Client: The target is a peptidase C39-like protein from Tenacibaculum.

Target sequence: MKTTEFKAQPYLSKKCGQTCLAMITGKSIEEICKELGKEYYTNIVNDLQAYLEENGYKTLLSNGSFEVKNVPNNSIIRLEKLDESGHFIIKNEIGKIYDPNIGIVEKYMNDTKITHYLNFVKVQKKTTQ

Starting binder: MPRLTLDVDSNNPREVTRALERLARETELDRIYEVEGRLPDGRTFTAYIRQYADGPRAVWWYN

A model of the two together, with the target as the first chain:
């Protein structure tokens, strides 16, 4: 089974959104930052959704209050950290949580902290025969 | 996953994060630890911590 390769965000970088895009697309974090024109912080609509839709993904954004178990696989999840900053993590293709800050974990946070998820599916693929 | 416990001496979320990062500095490099913690007001929390070569990391949530 093919799984997404984990990438860690740099220490104190505020690049969690860019790192999520890097893991999804296979591009480097630096390339993502350059293409977005942003070195810090990302907006889930204007940056993450827009970038994925421009780069061959179909997406569905849901906002509200969610439980991690009910988020579909292949989603970026936005959560509010207790220190009042937003954070982005990935629920991968087999349901594992990729936190750009911590690593790969089996379970995560109570569900009242999740504000959005952005489900993605790659729709353009070229295969070398 | 290895597990640790931590009693913090502040209810301030930023102080909880700092305490977790201090604990992470004492852990094995590049290994994730699960922490069960307690606040002075009696609430409990769960955390993941990890020491990367470039610095400690922590994430936590109330139980």
């Amino acid at each position: 089974m093919k799984t997404t390769e984990f990438k860690a965000q740099p220490y104190l970088s505020k690049k969690c959104g860019q790192t999520c895009l890097a893991m999804i697309t296979g591009k480097s974090i630096e390339e993502i930052c350059k293409e977005l024109g942003k070195e810090y912080y990302t907006n889930i609509v204007n940056d993450l959704q827009a970038y994925l839709e421009e780069n061959g993904y179909k997406t569905l954004l849901s906002n509200g209050s969610f439980e991690v178990k009910n988020v579909p696989n292949n989603s970026i999840i936005r959560l509010e950290k207790l220190d009042e900053s937003g954070h982005f993590i990935i629920k991968n293709e087999i349901g594992k949580i990729y936190d750009p800050n911590i690593g790969i974990v089996e379970k995560y946070m109570n569900d009242t902290k999740i504000t959005h998820y952005l489900n993605f599916v790659k729709v353009q693929k070229k295969t070398t025969q | 996953m290895p597990r640790l416990t931590l009693d913090v001496d502040s209810n301030n979320p930023r102080e909880v994060t700092r305490a977790l990062e201090r604990l992470a500095r004492e852990t094995e490099l590049d290994r994730i630890y699960e922490v069960e913690g307690r606040l002075p007001d009696g609430r409990t929390f769960t955390a993941y911590i990890r020491q990367y070569a470039d610095g400690p990391r922590a994430v936590w949530w109330y139980n």

Consultant: Every structure and binding outcome here comes from computation, not from experiment.

Client: Binder D54 and R57 both touch target Y11. D54 hydrogen-bonds to its backbone, and R57 to target Q9 and N101. Is the binder worse after D54E/R57P?

Consultant: Yes, it is predicted to bind far worse, with no reliable pose. Proline lacks arginine's hydrogen-bond donors and glutamate lengthens aspartate's reach, so either could upset this polar patch.

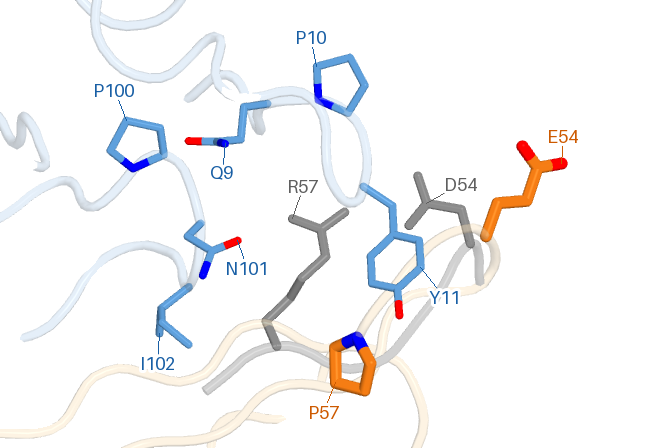
D54E/R57P overlaid on the earlier pose near target Q9, Y11 and N101, with old side chains gray, new ones orange and target residues blue. In every panel, a dashed line is a polar contact in that particular model; the text follows the consensus of the predictions, so the two can differ.

Client: Binder V59 rests against target I102 and Y108, and binder Y62 against target L82. Is V59A/Y62P likely to hurt?

Consultant: Yes, it likely does, and the placement becomes uncertain. Both side chains shrink, but which change matters is unclear.

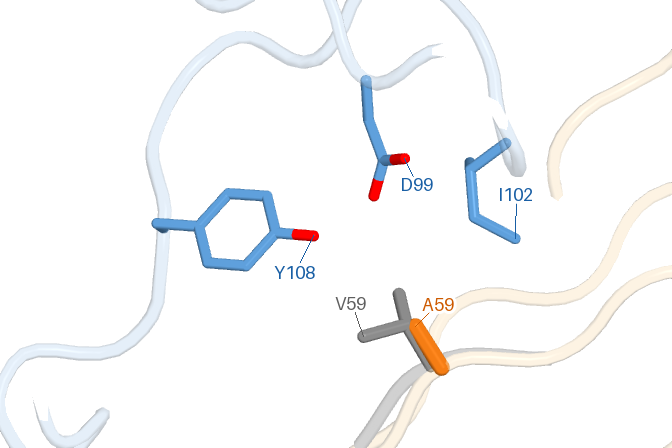
V59A beside target D99, I102 and Y108.

Client: Binder T27 has no stable contact, Y52 touches target A8 and bonds to the I102 backbone, and Y62 meets L82. Does T27V/Y52F/Y62P enhance binding?

Consultant: Yes, the prediction improves, making this the current lead. F52 lies against target A8, N101 and I102, P62 still meets L82, and V27 makes no lasting contact. The binder gains contacts with target M109 and L79 but loses its E34 salt bridge to K107. A ring without the hydroxyl may suit this partly nonpolar spot, though no change is isolated.

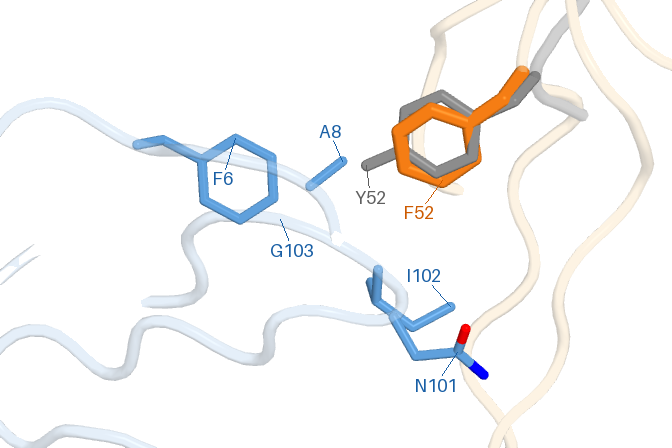
Y52F near target A8, N101 and I102.

Client: Binder I32 contacts target I102 and G103, and binder P56 lies against target Y11. Is I32L/P56H a gain-of-affinity pair?

Consultant: No, predicted affinity drops sharply, and no pose is trustworthy. Leucine branches differently and histidine is larger and more polar than proline, so either may spoil a close fit.

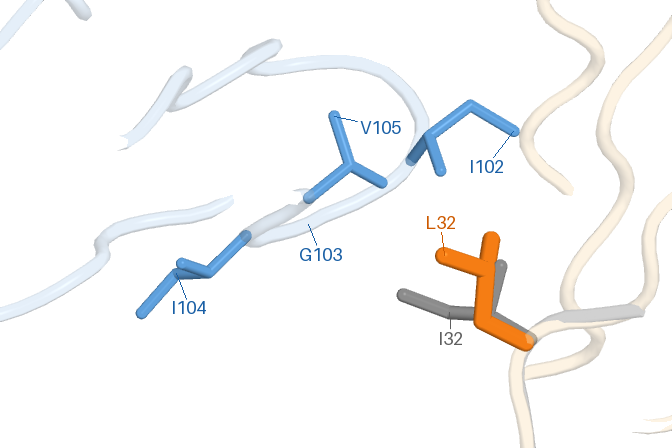
I32L overlaid on the earlier pose beside target I102, G103 and V105.

Client: Binder A47 only grazes target M109, while R57 engages target Q9, Y11 and N101. Is A47F/R57S worse than the current lead?

Consultant: Yes, far worse in the prediction, with no dependable pose. Serine is probably too short to replace arginine, though the added bulk at 47 could also interfere.

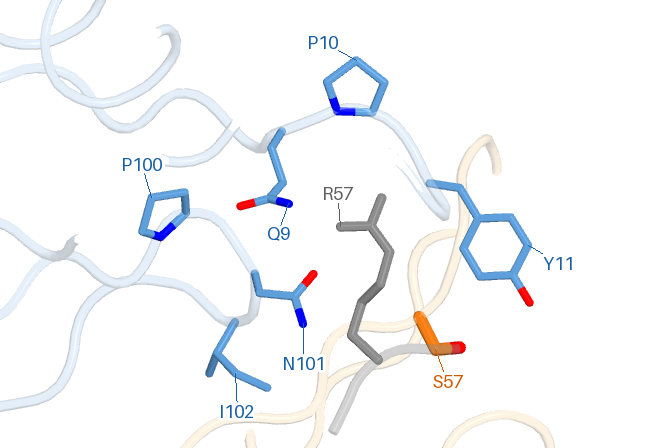
R57S overlaid on the earlier pose near target Q9, Y11 and N101.

Client: Binder D54 bonds to the target's Y11 backbone, and V59 touches target I102. Would D54G/V59T harm the interaction?

Consultant: Yes, it is expected to, and the pose is doubtful. Glycine removes a hydrogen-bond acceptor, while threonine puts a hydroxyl by a hydrophobic neighbor. Either could be responsible.

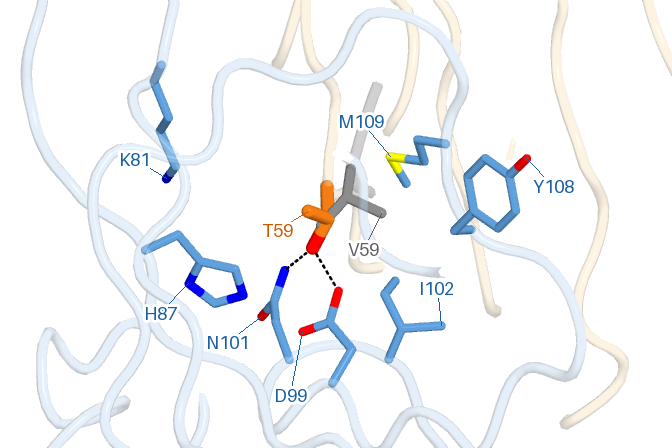
V59T near target I102, Y108 and M109.

Client: Binder R3 has no regular partner, and V59 sits against target I102. Does R3T/V59A strengthen binding?

Consultant: Yes, predicted binding improves, and this becomes the current lead. A59 still reaches target I102, T3 has no stable contact, and binder Y48 and W61 lose target M109 and L79, respectively. The contacts don't explain the gain. V59A and Y62P lose as a pair on the starting binder yet coexist here, so their surroundings seem to matter.

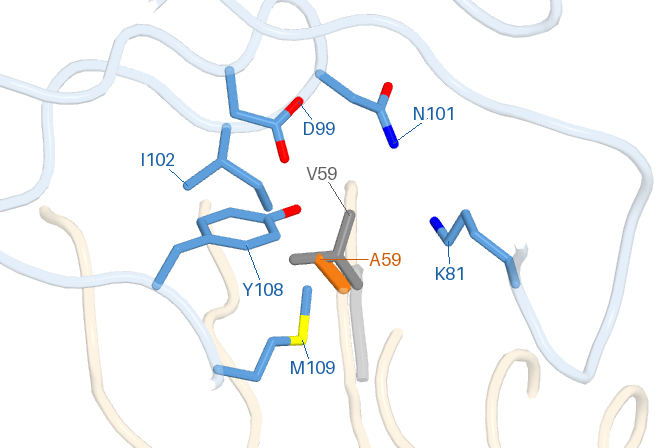
V59A near target N101, I102 and Y108.

Client: Binder Y48 touches target I102 and V105 and bonds to the K107 backbone. Binder W60 meets target L82, and W61 meets M109. Does Y48M/W60Y/W61F raise affinity?

Consultant: No, modelled affinity falls. M48 keeps its packing and adds target Y108, but loses the hydrogen bond. Y60 lets go of L82, while F61 touches target L79, K81, H87, Y108, M109 and T112. Binder A58 gains a bond to target N101, but P13 and T17 lose target D83, and D54 loses its Y11 bond. The new contacts apparently cannot repay those losses.

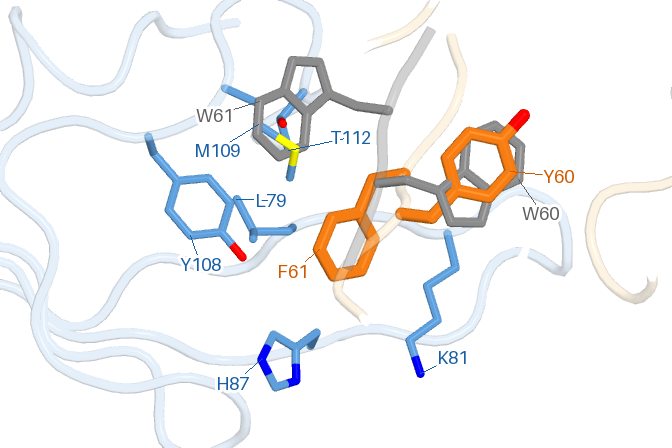
W60Y/W61F near target L79, Y108 and M109, with the old binder overlaid on the new pose.

Client: Binder R50 hydrogen-bonds to the target's I102 backbone, and P62 touches target L82. Is the binder worse with R50A/P62M?

Consultant: Yes, much worse by prediction, with no convincing pose. Alanine's side chain cannot donate a hydrogen bond, a plausible cause, though methionine may contribute.

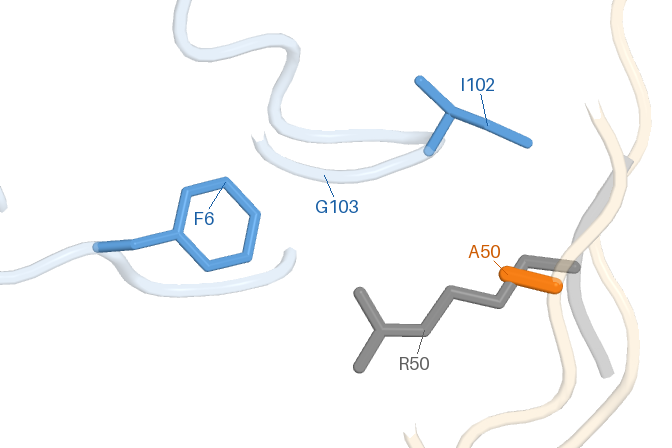
R50A near target F6, I102 and G103.

Client: Binder I32 covers target I102, G103 and V105, and D54 bonds to target Y11. Is I32V/D54L likely to weaken the interaction?

Consultant: Yes, it likely weakens it greatly, leaving the placement unresolved. Valine offers less packing surface, and leucine resembles aspartate in shape but cannot accept hydrogen bonds.

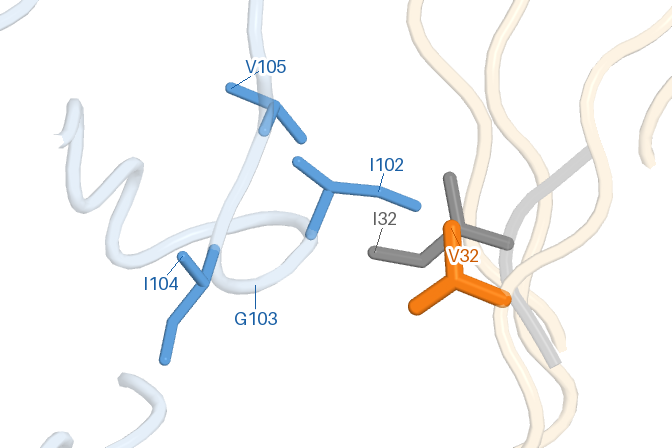
I32V beside target I102, G103 and V105.

Client: Binder I32 lies on that same patch, R57 bonds to target Q9 and N101, and P62 meets target L82. Does I32W/R57L/P62H improve binding?

Consultant: No, computed binding is far poorer, without a credible pose. Leucine gives up arginine's polar tip and tryptophan may crowd the patch, but the three effects cannot be separated.

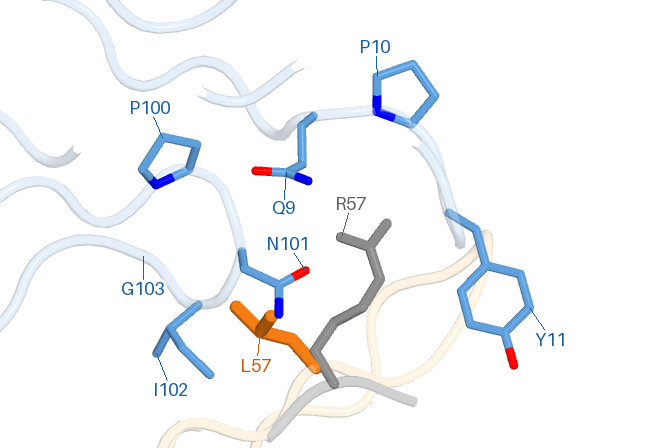
R57L overlaid on the earlier pose near target Q9, Y11 and N101.

Client: Binder F52 contacts target A8, N101 and I102, while G55 just brushes target Y11. Does F52L/G55N gain affinity?

Consultant: No, a large loss is predicted, and the pose is unreliable. Leucine lacks the ring's broad face, and replacing glycine may restrict the backbone next to binder D54.

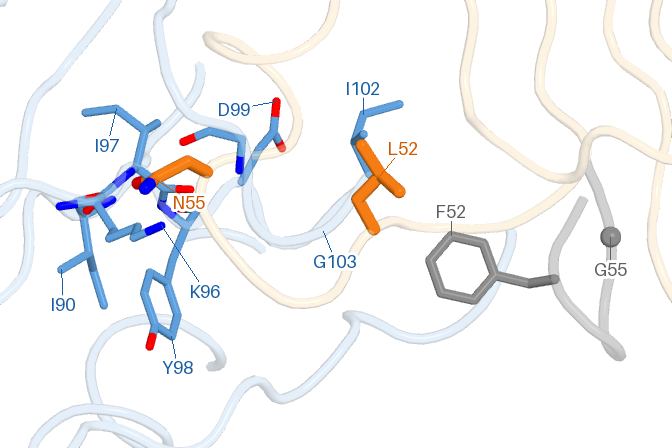
F52L/G55N overlaid on the earlier pose, with target D99, I102 and V105 among the residues drawn.

Client: Neither binder D9 nor L39 makes lasting contact with the target. Is D9S/L39F worse than the current lead?

Consultant: No, it is predicted to bind better and takes over as the current lead. Neither new residue holds a target contact, though binder Y48 regains target M109. Any benefit is probably indirect, perhaps through the binder's own fold.

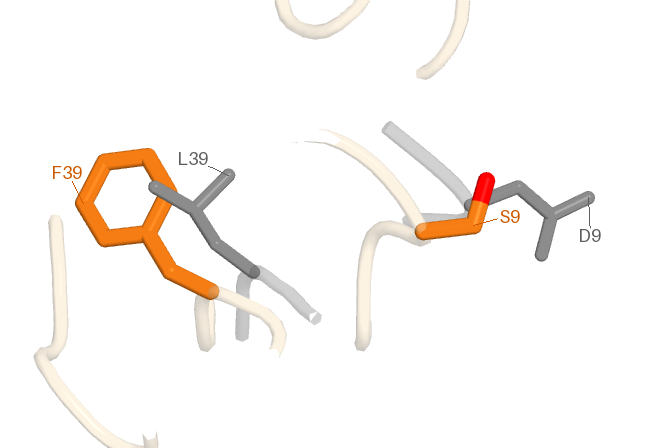
D9S/L39F, with no target residue close enough to draw.

Client: Binder R50 bonds to the target's I102 backbone, and R57 to target Q9 and N101. Would R50L/R57G hurt?

Consultant: Yes, severely according to the prediction, which finds no firm pose. Removing both arginines probably strips out hydrogen bonds that position the binder.

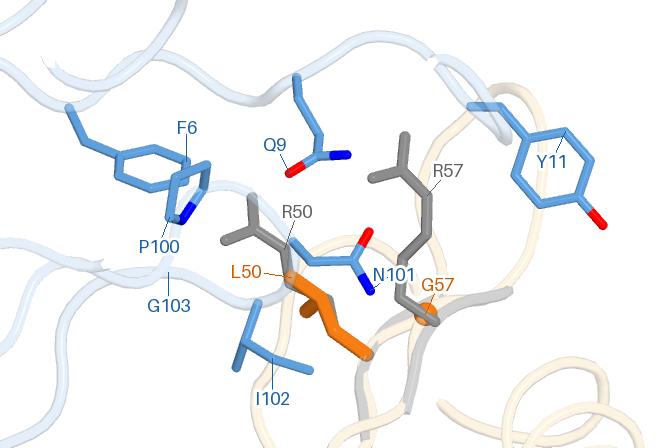
R50L/R57G overlaid on the earlier pose near target Q9, N101 and I102.

Client: Binder R14 touches target D83 and bonds to its backbone. Binder F52 meets target F6, A8, N101 and I102. Does R14P/F52L enhance binding?

Consultant: No, expected binding falls steeply, with no secure pose. Proline could disturb the binder's helix. Still, both mutants containing F52L fare badly, which suggests the ring matters.

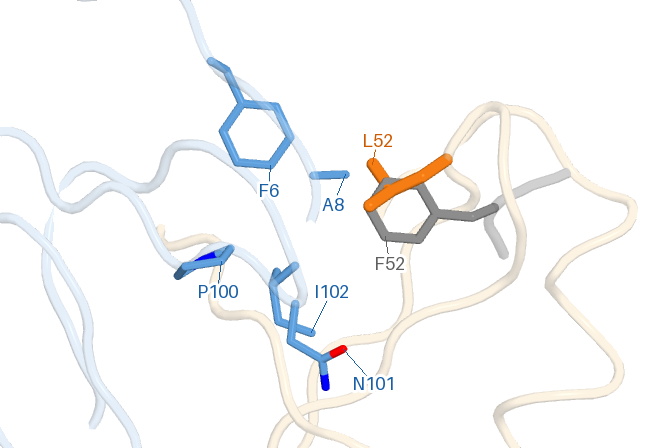
F52L overlaid on the earlier pose near target F6, A8 and I102.

Client: Binder L6 and D7, in the first strand, have no steady target partners. Is L6F/D7T an affinity gain?

Consultant: Yes, predicted affinity rises, and it is now the current lead. Neither new residue engages the target. Binder Y48 adds packing with target K107, and A59 and W61 with Y108. Binder T46 and Y48 lose target M109, and R14 loses its packing with D83. The binder may settle differently, but the cause is unclear.

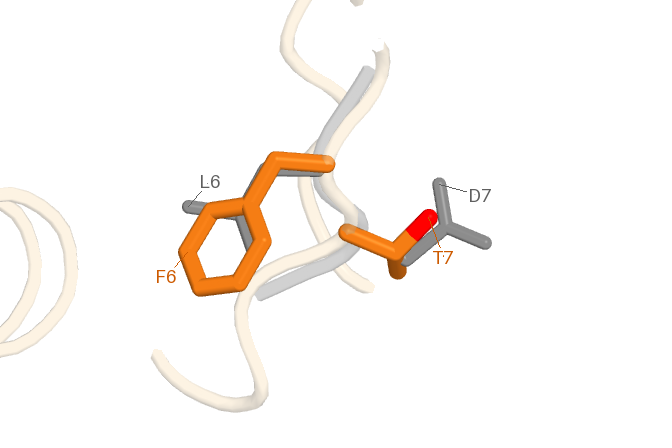
L6F/D7T, with no target residue near enough to show.

Client: Binder D54 bonds to the target's Y11 backbone, and W61 lies against target Y108 and M109. Is the binder worse after D54K/W61M?

Consultant: Yes, it is modelled as far worse, with no trustworthy pose. Lysine reverses the charge and replaces an acceptor with a donor, while methionine gives up a broad aromatic surface. Either may be costly.

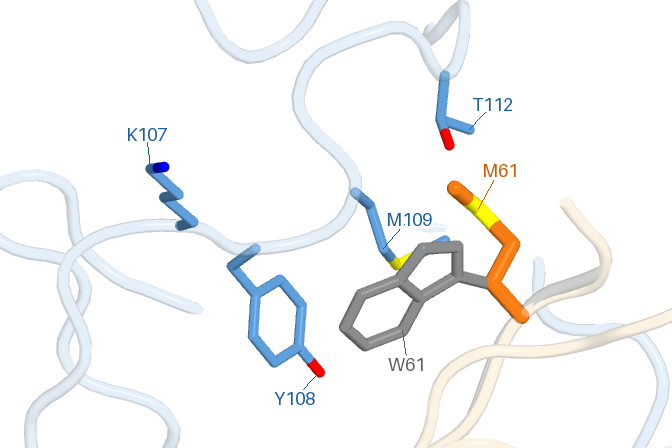
W61M overlaid on the earlier pose near target Y108, M109 and T112.

Client: Which design is best overall?

Consultant: The one carrying R3T/L6F/D7T/D9S/T27V/L39F/Y52F/V59A/Y62P. It is predicted to bind far better than the start, with a confidently modelled interface.

Final binder: MPTLTFTVSSNNPREVTRALERLAREVELDRIYEVEGRFPDGRTFTAYIRQFADGPRAAWWPN

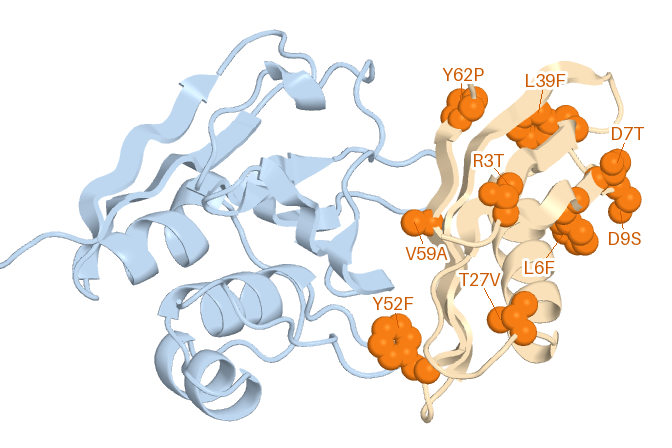
The final complex, with the target pale blue, the binder pale orange and side chains that differ from the start as orange spheres.

Client: What does this target want from a binder?

Consultant: The predictions favor nonpolar packing around target I102: isoleucine at binder 32, aromatic rings at 48 and 52, and a small alanine at 59. Binder W61 covers target Y108 and M109, while P13, W60 and P62 meet L82.

They also favor hydrogen bonds to the target's backbone, from binder Y48 to K107, R50 to I102, D54 to Y11 and R57 to Q9. Binder P56 and R57 add packing against target Y11, and T17 bonds to target D83.

Avoid replacing binder I32, R50, D54 or R57, shrinking the ring at 52, or swapping out the tryptophans. Every mutant that does so is predicted to bind worse, although each carries several changes, so individual blame remains an inference. Positions outside the interface deserve attention too, since two of the predicted gains come entirely from there.